Q: The target is the surface-adhesin protein E-like domain-containing protein from a Comamonadaceae bacterium, perhaps a single domain of it, and the binder is a 92-residue minibinder. What chemical problem does this site pose?
Target sequence: MLAALALALGAGTVNAAAEWFTIVGDPRDPAVDTVQVDPTSIMGVGDLKLFKLRVNRQATRQNPRGVKFRSFESIAEVDCDRKAARYVRTQFYEAPLWQSSSTAVDYGTTTDSPMVFRAMEPNPADRIIRAVCTYR
Starting binder sequence: DISALQFSPAYLDELRATRAGMTRRDAKRLIDRLHDEVFDFADRNGYRGPEAQVKTFQMIVELGDALVDVFGLSPEEEARNERDDRELRGFD

Folding the sequences together gives this model.
Amino acid sequence: MLAALALALGAGTVNAAAEWFTIVGDPRDPAVDTVQVDPTSIMGVGDLKLFKLRVNRQATRQNPRGVKFRSFESIAEVDCDRKAARYVRTQFYEAPLWQSSSTAVDYGTTTDSPMVFRAMEPNPADRIIRAVCTYR
Amino acid sequence: DISALQFSPAYLDELRATRAGMTRRDAKRLIDRLHDEVFDFADRNGYRGPEAQVKTFQMIVELGDALVDVFGLSPEEEARNERDDRELRGFD
Repeated sequence: MLAALALALGAGTVNAAAEWFTIVGDPRDPAVDTVQVDPTSIMGVGDLKLFKLRVNRQATRQNPRGVKFRSFESIAEVDCDRKAARYVRTQFYEAPLWQSSSTAVDYGTTTDSPMVFRAMEPNPADRIIRAVCTYR
Repeated sequence: DISALQFSPAYLDELRATRAGMTRRDAKRLIDRLHDEVFDFADRNGYRGPEAQVKTFQMIVELGDALVDVFGLSPEEEARNERDDRELRGFD
């Protein structure tokens, strides 16, 4: 009389989850402008730094390519000599808080995607660039 | 213990109080020394996991904020901010 022991042989792998640090805002509140950085994603590539960030906006916005969004997650690069950053690849979400349907834009090597946080006060760009460029 | 990786509020307040006479070059050297001390402490104590990375980044952000409170933004940062405010093609 042995009870069958069901072994859970799932694909329960530990995904490489981002570790989000909040620069501004509140990542649980869809009505608040929020910017988060993943410090574990920071890496040097040649003379540049790459890192991941995500942004929630308090209202729907539209990027220059016509994509409407409430939030996005991006891989960005920083030129620490120029103290400037740009988005390399961005996943735009129509819903707040990085959920639901999304559209990917790959900027590649173009320079038409500066990381500027338009109409966000306080503006976190300086703080992010300074910290990413300092982080080893 | 990862909680040892932090700047005390009193230290940050003292940094703000020592502004007189310090040039921006002196401040940069101080910043670089403080960042090195953070990483050296973490390395000596084996704090290298994801939680330690986040805490170290937080300390770097806090240090930067305190030094801007003391010295303001650099001319390069002010120029970038003016350019970014005028950049119409941004989406953030």

A: The site is greasy in the middle and charged around it. The target's Phe21, Val37, Pro39, Ile42, Ala131 and Val132 form a nonpolar patch, and Phe69, Phe72, Tyr87 and Phe92 offer a second, aromatic one. Around them stand many arginines, among them Arg118, Arg127, Arg130 and Arg136, with the acid Asp126 close by. A binder must bury nonpolar side chains and still place its charges correctly.

In the starting design, Phe57 in helix 3 covers the first patch and Phe91, in the loop near the chain's end, enters the second. The binder's Asp36, Asp65 and Glu77 pair with target arginines, while its Arg80 pairs with Asp126. The structures are modelled, and every effect on binding described here comes from a computed interface score, not from a laboratory measurement.

Q: Start with helix 4. Does Asn81Pro render the binder less effective at binding the target?

A: No; it is predicted to be equally effective, so the current lead stays as it is. Asn81 hydrogen-bonds to the target's Asp126. Pro81 cannot, and rests against the target's Arg82 instead. The pose shifts, and Asp65 of the binder gains a salt bridge with Arg130, which may help offset the loss.

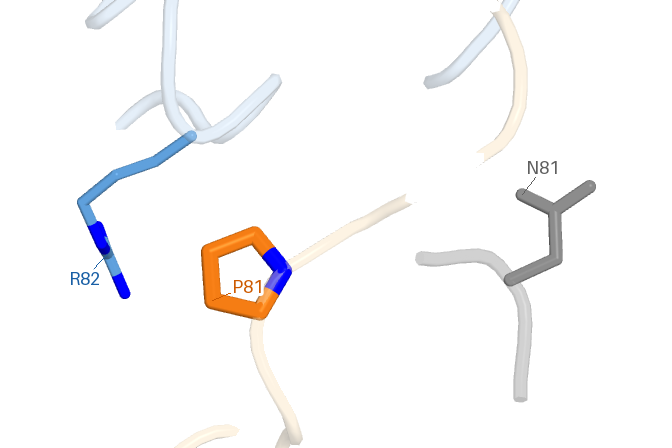
Asn81Pro beside the target's Arg82, with the old side chain gray, the new one orange and the target blue. Here and below, any dashes link polar atoms that lie close in one sampled model; the text goes by what most predictions agree on, which may be fewer bonds.

Q: Now helix 2. Sort Phe39Leu into one of three bins: stronger binder, weaker binder, or no change.

A: No change, by prediction, and the lead keeps Phe39. The phenylalanine lies against the target's Tyr135 and Arg136; the smaller leucine keeps only Arg136. Leucine is still nonpolar, which probably preserves enough of the contact here.

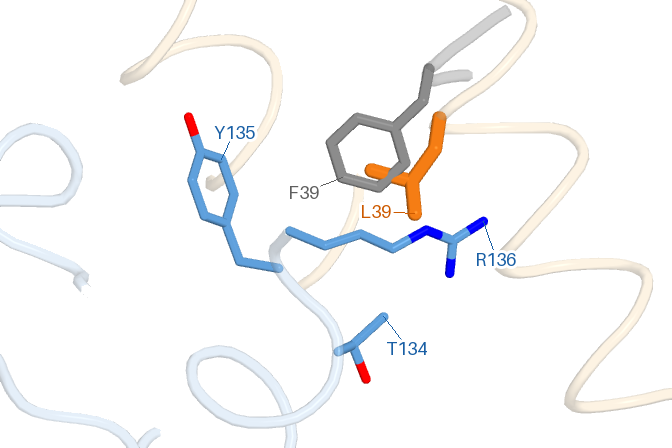
Phe39Leu near the target's Thr134, Tyr135 and Arg136.

Q: With respect to the target, does the Glu77Lys variant, changed in helix 4, bind more tightly than the current lead?

A: No; binding is predicted to be weaker, and the change is dropped. Glu77 forms a salt bridge with the target's Arg130. Lys77 has the opposite charge, so that bridge is gone, and it only grazes Asp126. Asn81 also loses its hydrogen bond to Asp126. A likely reason is that a positive side chain is a poor replacement for an acid facing an arginine.

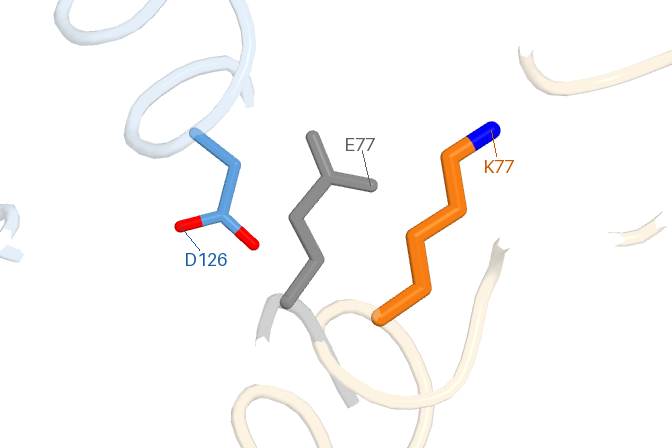
Glu77Lys near the target's Asp126.

Q: The next mutant combines Phe57Lys in helix 3, Glu87Arg in helix 4, and Arg89Asn and Asp92Asn in the loop after it. I'd welcome your opinion on whether the set pushes the affinity of the binder up or down.

A: Down, and by a large margin, in the prediction; the lead is unchanged. In the lead, Phe57 covers the nonpolar patch from Phe21 to Val132 and also meets Tyr135. Asp92 touches the target's Phe72 and bonds to the backbone of Arg118, Arg89 makes slight contact, and Glu87 makes none that lasts. The mutant's modelled placement is too uncertain to read new contacts from. Putting a charged lysine against a greasy patch is a plausible cause, but the four changes cannot be separated.

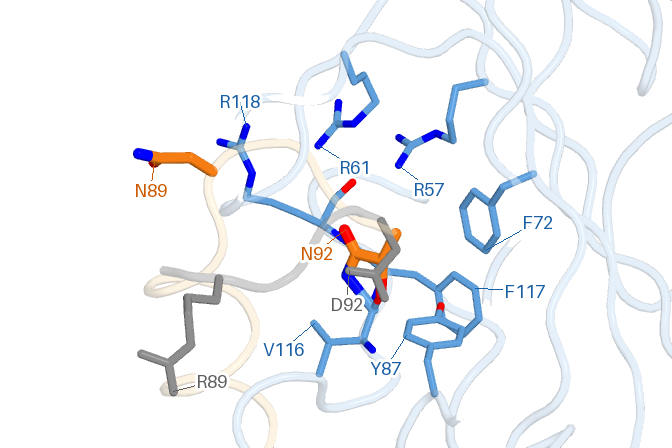
Arg89Asn and Asp92Asn, with the target's Arg57, Arg61, Phe72, Tyr87, Val116, Phe117 and Arg118.

Q: Answer with up, down, or flat: how does a mutant with Gln53Trp, Gln58Leu and Ile60Ala in helix 3, plus Arg80Asn in helix 4, affect binding?

A: Down, by a large predicted margin, so none of the four is kept. Trp53 actually gains neighbours, including the target's Phe21, Ile42 and Tyr135, and Leu58 stays on Phe21 as Gln58 did. But Ala60 loses Ile60's contacts with Ala131, Thr134 and Tyr135, and Asn80 loses Arg80's salt bridge with Asp126. The pose moves too. Those losses may outweigh the tryptophan's gains, though no single change can be blamed.

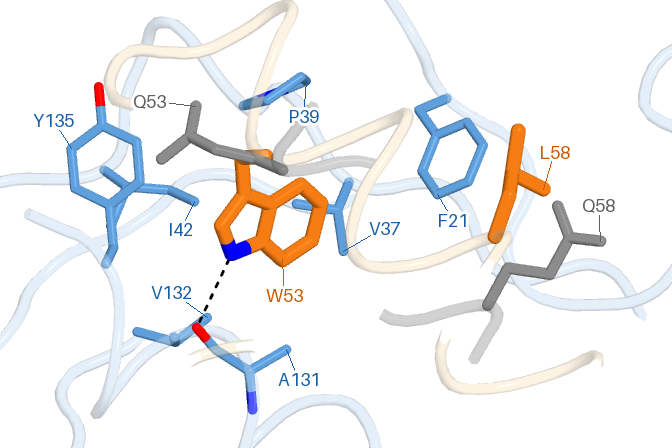
Gln53Trp and Gln58Leu over the target's Phe21, Val37, Pro39, Ile42, Ala131, Val132 and Tyr135.

Q: In the loop, does the Arg89Pro variant retain less affinity for the target than the current lead?

A: No, it is predicted to retain the same, and the lead keeps Arg89. The arginine makes only slight contact with the target's Pro64 and Arg118. Pro89 is just as marginal, brushing Asp112, Pro114 and Arg118. With so little contact on either side of the change, a flat result is unsurprising.

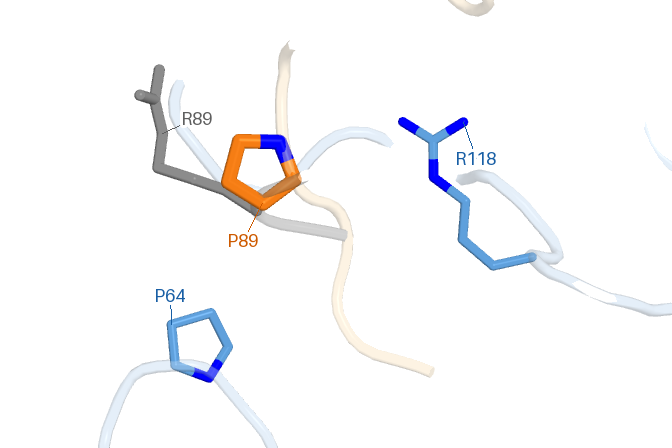
Arg89Pro near the target's Pro64 and Arg118.

Q: Does Gly49Ser, in the loop before helix 3, render the binder less effective at binding the target?

A: No; the prediction is equally effective, and Gly49 stays. The glycine has no lasting contact with the target, and the small serine does little more than brush Val14. The position seems to lie at the margin of the interface.

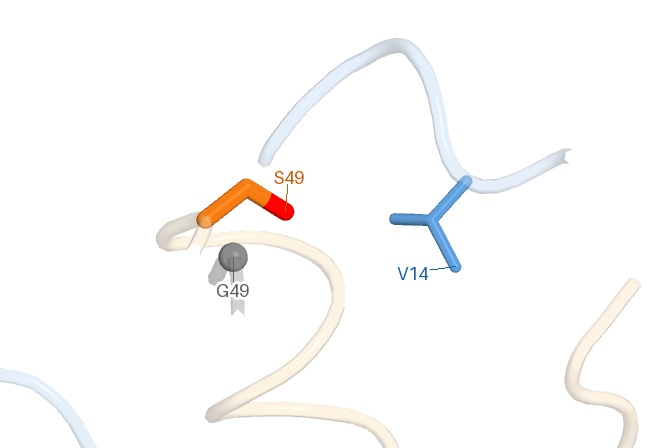
Gly49Ser near the target's Val14.

Q: Take Gln53Met in helix 3, Glu77Phe and Asp84Ser in helix 4, and Leu88Glu in the loop, all in one mutant. Stronger binder, weaker binder, or no change?

A: No change is predicted, and the lead stands. Met53 keeps Gln53's contact with the target's Thr40. Phe77 loses the salt bridge with Arg130, Ser84 leaves Val116, and Glu88 loses the backbone hydrogen bond to Arg118. Against that, the pose shifts and Phe91 gains a backbone hydrogen bond to Arg61. Since Glu77Lys is predicted to weaken binding while this set is not, the reversed charge may matter more at 77 than the lost bridge, although the companion changes could be compensating.

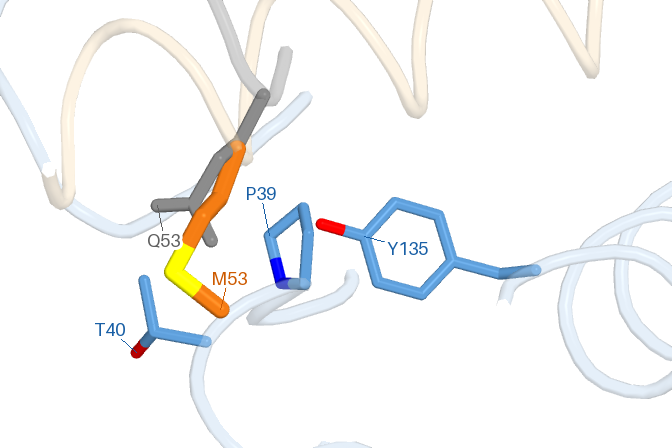
Gln53Met near the target's Pro39, Thr40 and Tyr135.

Q: Does the Arg83Trp variant, changed in helix 4, bind the target more tightly than the current lead?

A: No, predicted binding is essentially unchanged, so Arg83 remains. That arginine sits close to the target's Arg82, two like charges together. Trp83 removes the clash but settles on nothing in the target. Relieving the repulsion without building a new contact may simply be worth little.

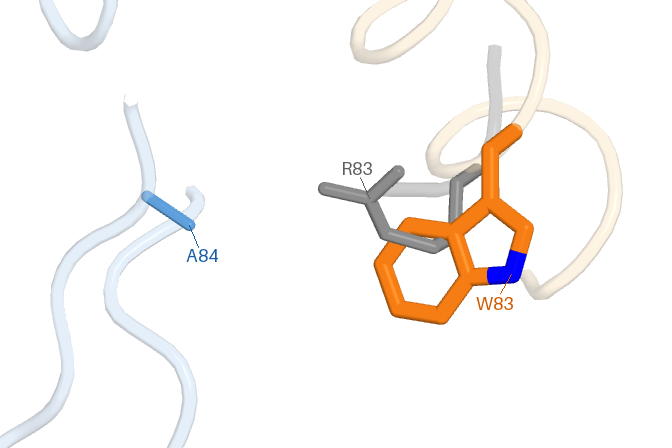
Arg83Trp near the target's Ala84.

Q: The next mutant carries Phe39Glu in helix 2, Gln53Trp in helix 3, Asp84Val in helix 4 and Asp92Tyr in the loop. Up or down for the affinity, in your opinion?

A: Down, according to the prediction, and the lead is kept. Glu39 gives up Phe39's contact with the target's Tyr135 and only grazes Arg136. Tyr92 moves to Pro64, losing Phe72 and the hydrogen bond to Arg118's backbone. Trp53 stays on Thr40 and Val84 on Val116, so those two contacts survive. The losses at 39 and 92 are the likelier cause, but the changes are not tested apart.

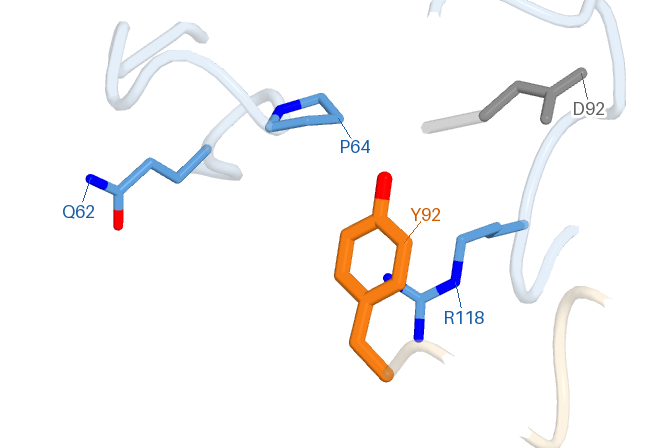
Asp92Tyr near the target's Gln62, Pro64 and Arg118.

Q: Up, down, or flat: how does the His35Tyr variant, changed in helix 2, affect binding?

A: Up, by a large predicted margin. Tyr35 is carried forward, and this mutant becomes the current lead. Both side chains rest against the target's Thr134, so the direct contact looks much the same. Nearby, Phe39 now reaches Thr134 and Arg80 reaches Ala125. Tyrosine's larger aromatic side chain may cover this spot better, but the contacts do not fully account for so large a gain.

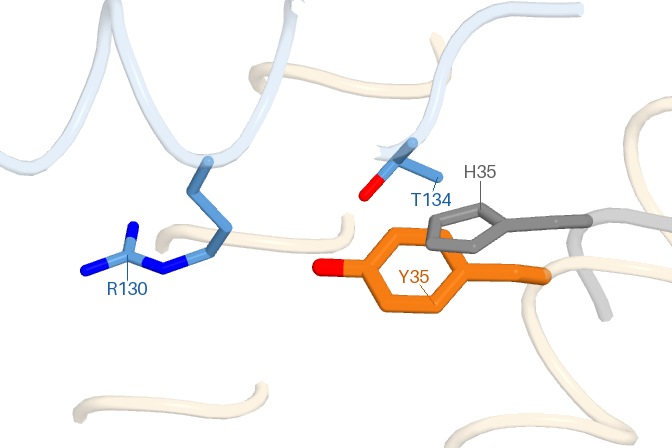
His35Tyr near the target's Arg130 and Thr134.

Q: With Tyr35 in place, does the Gly64Arg variant, changed in helix 3, retain less affinity for the target than the current lead?

A: Yes, it is predicted to retain far less, and Gly64 stays. The glycine comes only lightly near the target's Arg130. Arg64 pushes a long, positive side chain against Arg127, and the pose shifts. Val54 then loses Glu19, and Asp65 loses its packing against Arg127. Bulk and like charge in a tight, arginine-rich spot are the probable trouble.

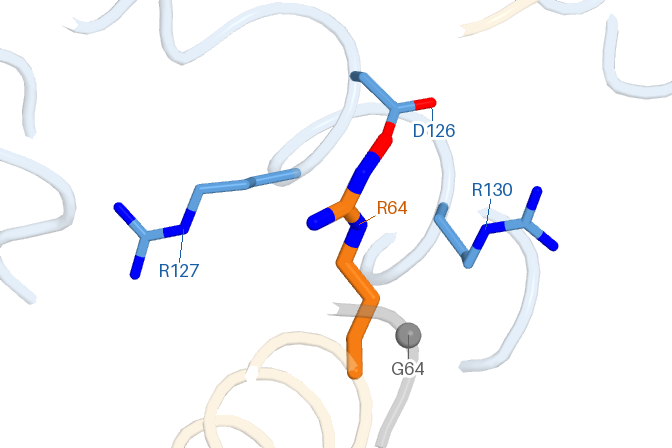
Gly64Arg near the target's Asp126, Arg127 and Arg130.

Q: Does combining Phe57Leu in helix 3, Glu77Gln in helix 4, and Leu88Lys and Asp92Arg in the loop render the binder less effective at binding the target?

A: Yes, far less effective, by prediction, and the set is discarded. Leu57 still covers Phe21, Val37, Pro39, Ile42 and Ala131, but loses Val132 and Tyr135. Gln77 loses the salt bridge with Arg130. Lys88 and Arg92 find no stable partner, though in this lead Leu88 and Asp92 have little contact to lose. The pose shifts, and Pro50 and Val54 both come away from Glu19. Two new positive charges near the target's arginines may add to the damage; the shares are unknown.

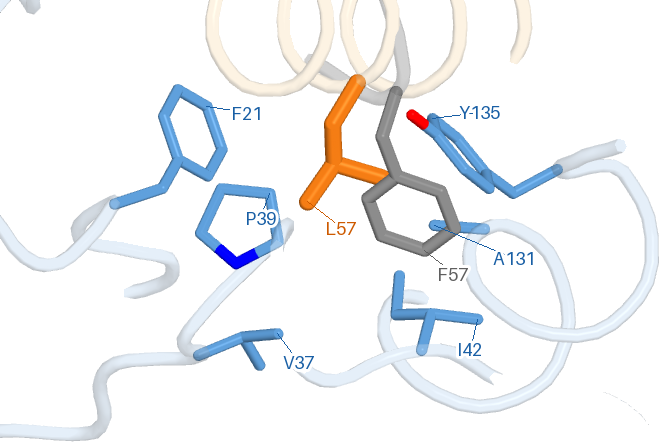
Phe57Leu over the target's Phe21, Val37, Pro39, Ile42, Ala131 and Tyr135.

Q: Sort this mutant into stronger, weaker, or no change: Ala17Arg in helix 1, Gln53Lys and Thr56Ile in helix 3, and Asn81Arg in helix 4.

A: Stronger binder, by a plain predicted margin. All four changes are carried forward, and this mutant is the current lead. Arg81 replaces a hydrogen bond to the target's Asp126 with a salt bridge, a natural match of opposite charges. Lys53 stays on Thr40 and Ile56 on Tyr135, where isoleucine offers a more nonpolar surface than threonine. Arg17, like Ala17, has no lasting contact with the target. The salt bridge is the clearest new feature, but the gain belongs to the set.

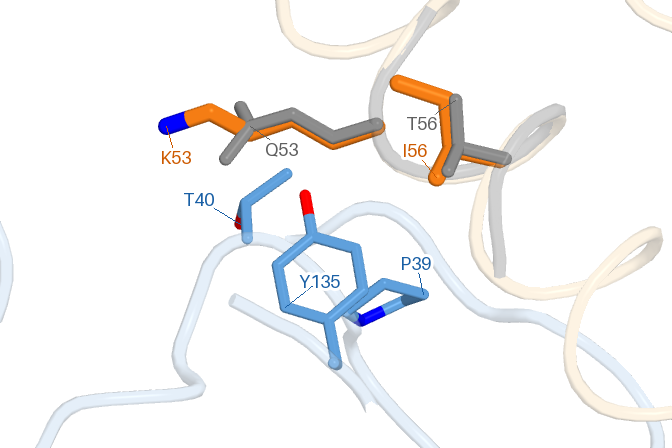
Gln53Lys and Thr56Ile near the target's Pro39, Thr40 and Tyr135.

Q: From that lead, does a mutant with Tyr35Gln in helix 2, Lys53Phe and Asp65Trp in helix 3, and Phe91Trp in the loop bind more tightly?

A: No; binding is predicted to be far weaker, and the lead holds. Gln35 leaves Thr134 for Arg130. Phe53 trades Thr40 for Ile42, Thr134 and Tyr135. Trp65 gains several neighbours, including Ile23, but gives up Asp65's salt bridge with Arg127. Trp91 keeps only Pro64 from the whole pocket that Phe91 fills, which includes Phe69, Phe72, Tyr87 and Phe92. Tryptophan may be too large for that pocket, though the other three changes also have a part in the result.

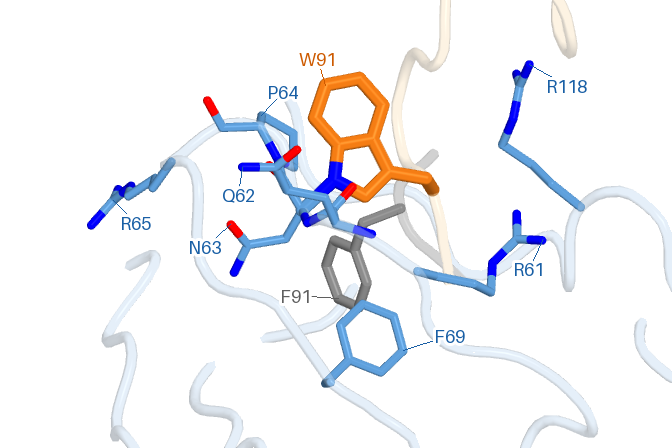
Phe91Trp near the target's Arg61, Gln62, Asn63, Pro64, Arg65, Phe69 and Arg118.

Q: Phe39Asn in helix 2 now comes with Gly90Ser, Phe91Asn and Asp92Glu in the loop. Does the set push the affinity up or down?

A: Down, in the prediction, so the lead is unchanged. Asn39 loses Phe39's contacts with Thr134, Tyr135 and Arg136. Ser90 loses the backbone hydrogen bond to Arg118. Asn91 abandons the aromatic pocket, and Glu92 loses Asp92's hydrogen bonds to Tyr87 and to the backbone of Val116 and Phe117. Both Asn91 and Glu92 now merely skim Arg118. A polar asparagine is a poor filler for an aromatic pocket, which probably contributes, but the loop changes cannot be untangled.

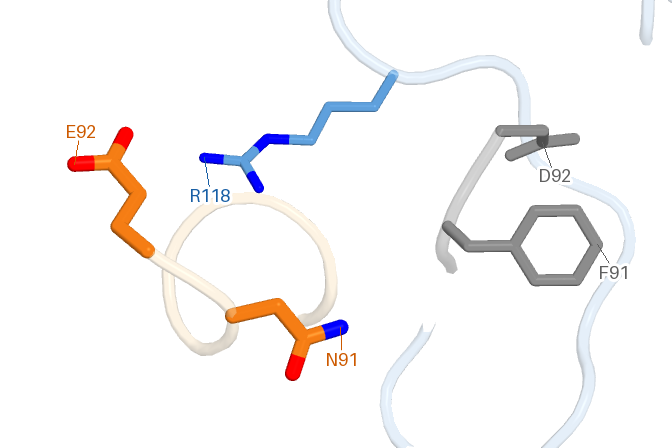
Phe91Asn and Asp92Glu near the target's Arg118.

Q: Up, down, or flat for a mutant with Phe57Met and Val61Arg in helix 3, and Gly90Tyr and Asp92Tyr in the loop?

A: Down, by a large predicted margin, and nothing is kept. The modelled position of this mutant is too unsure to show what the new side chains touch. What they replace is clear: Phe57 on the nonpolar patch, Val61 lightly against Phe21, Ile23, Arg127 and Ala131, Gly90's backbone bond to Arg118, and Asp92's hydrogen bonds. Arg61 would place a positive charge near Arg127, a plausible handicap, but the fault cannot be assigned.

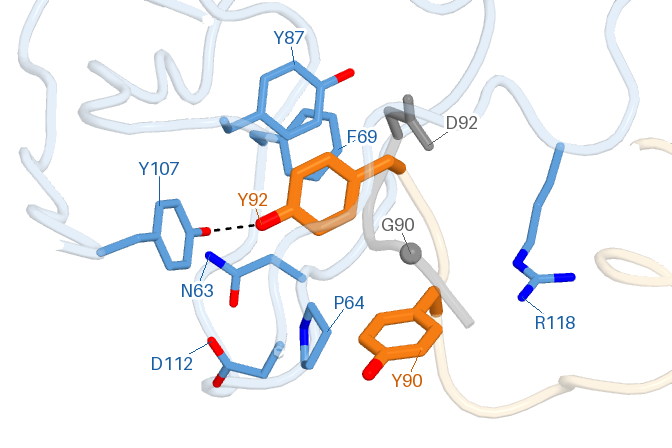
Gly90Tyr and Asp92Tyr, with the target's Asn63, Pro64, Phe69, Tyr87, Tyr107, Asp112 and Arg118.

Q: Does the Leu73Arg variant, changed in the loop before helix 4, retain less affinity for the target than the current lead?

A: Yes, it is predicted to retain less, and Leu73 stays. Leu73 rests against the target's Asp126, while Arg73 hardly meets it despite the opposite charge. Phe91 also loses its backbone hydrogen bond to Arg61. Arg80 and Arg81 of the binder already pair with Asp126, so a third positive side chain probably has little to gain there.

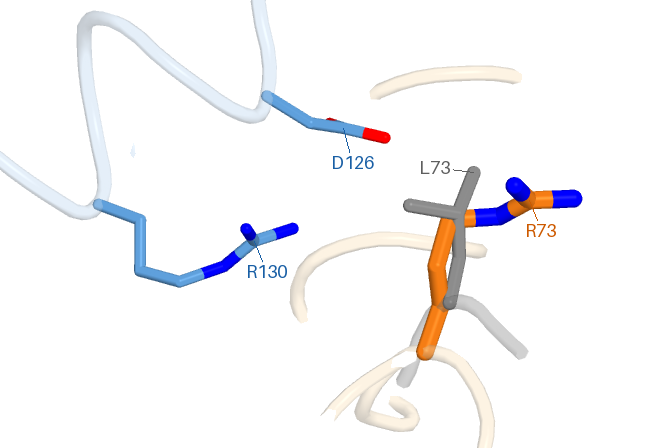
Leu73Arg near the target's Asp126 and Arg130.

Q: Does a mutant with Phe57Val and Asp65Ser in helix 3, and Leu88Pro and Asp92Glu in the loop, render the binder less effective?

A: Yes, far less effective, in the prediction, and the lead stands. Val57 keeps only Pro39 and Tyr135 from Phe57's broad contact. Ser65 loses the salt bridge with Arg127, and Pro88 loses the backbone hydrogen bond to Arg118. Glu92, by contrast, holds all of Asp92's contacts. The pose shifts, and Val54 leaves Glu19 and Phe21. Valine is probably too small to cover the patch, but the losses at 65 and 88 come with it.

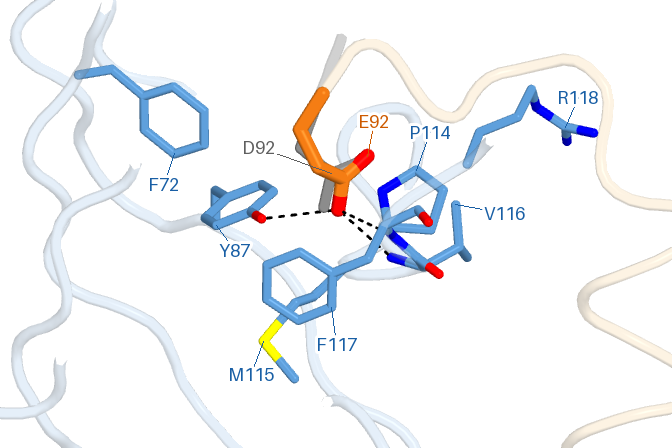
Asp92Glu near the target's Phe72, Tyr87, Pro114, Met115, Val116, Phe117 and Arg118.

Q: Which design comes out on top overall?

A: The one carrying His35Tyr, Ala17Arg, Gln53Lys, Thr56Ile and Asn81Arg. It is predicted to bind far better than the starting design, and its modelled interface is confident. Whether it binds in reality is unknown.
Final binder sequence: DISALQFSPAYLDELRRTRAGMTRRDAKRLIDRLYDEVFDFADRNGYRGPEAKVKIFQMIVELGDALVDVFGLSPEEEARRERDDRELRGFD

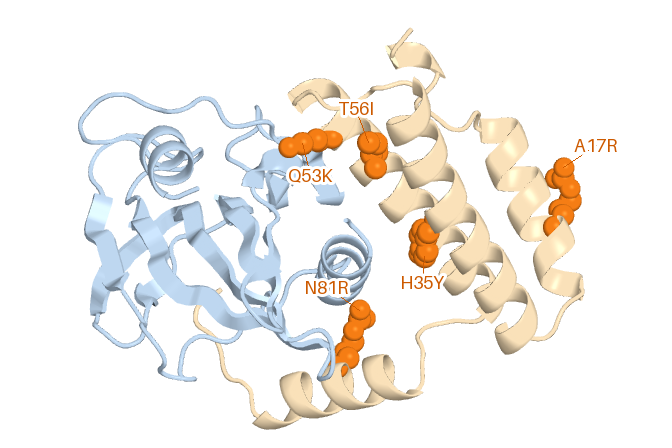
The whole final complex, with the target pale blue, the binder pale orange and the side chains that differ from the start as orange spheres.

Q: What does this target want from a binder?

A: The predictions favor a large aromatic at each nonpolar patch. Phe57 covers the first, and every mutant replacing it, with lysine, leucine, methionine or valine, falls far behind, though always alongside other changes. Phe91 fills the second, and neither tryptophan nor asparagine appears there in a successful set. Tyrosine at 35 has the clearest support, since that change alone brings a large predicted gain. At 39 a nonpolar side chain suffices: leucine matches phenylalanine, while glutamate and asparagine occur only in weaker sets.

Charge should answer charge. Acids at 36 and 65 face Arg136 and Arg127, and Glu77 faces Arg130, where lysine alone weakens predicted binding. Around Asp126, arginines at 80 and 81 fit well, with Leu73 beside them; adding another arginine at 73 is unfavorable. Asp81's counterpart on the target is thus well served, but proline at 81 did no harm in the starting design, so that contact alone is not decisive.

In the loop, Asp92 and the backbone of Leu88 and Gly90 hold the target around Arg118. Every set that alters Asp92 is predicted to be weaker, although none tests it alone. Helix 3 should stay slim at Gly64, where arginine alone is very costly. Position 53 accepts lysine or methionine within tolerated sets, while its tryptophan and phenylalanine versions appear only in weaker ones.

Positions 49, 83 and 89 leave more freedom, as single changes there are predicted to make little difference. The main things to avoid are polar or undersized side chains over the nonpolar patches, and new positive charge beside the target's arginines.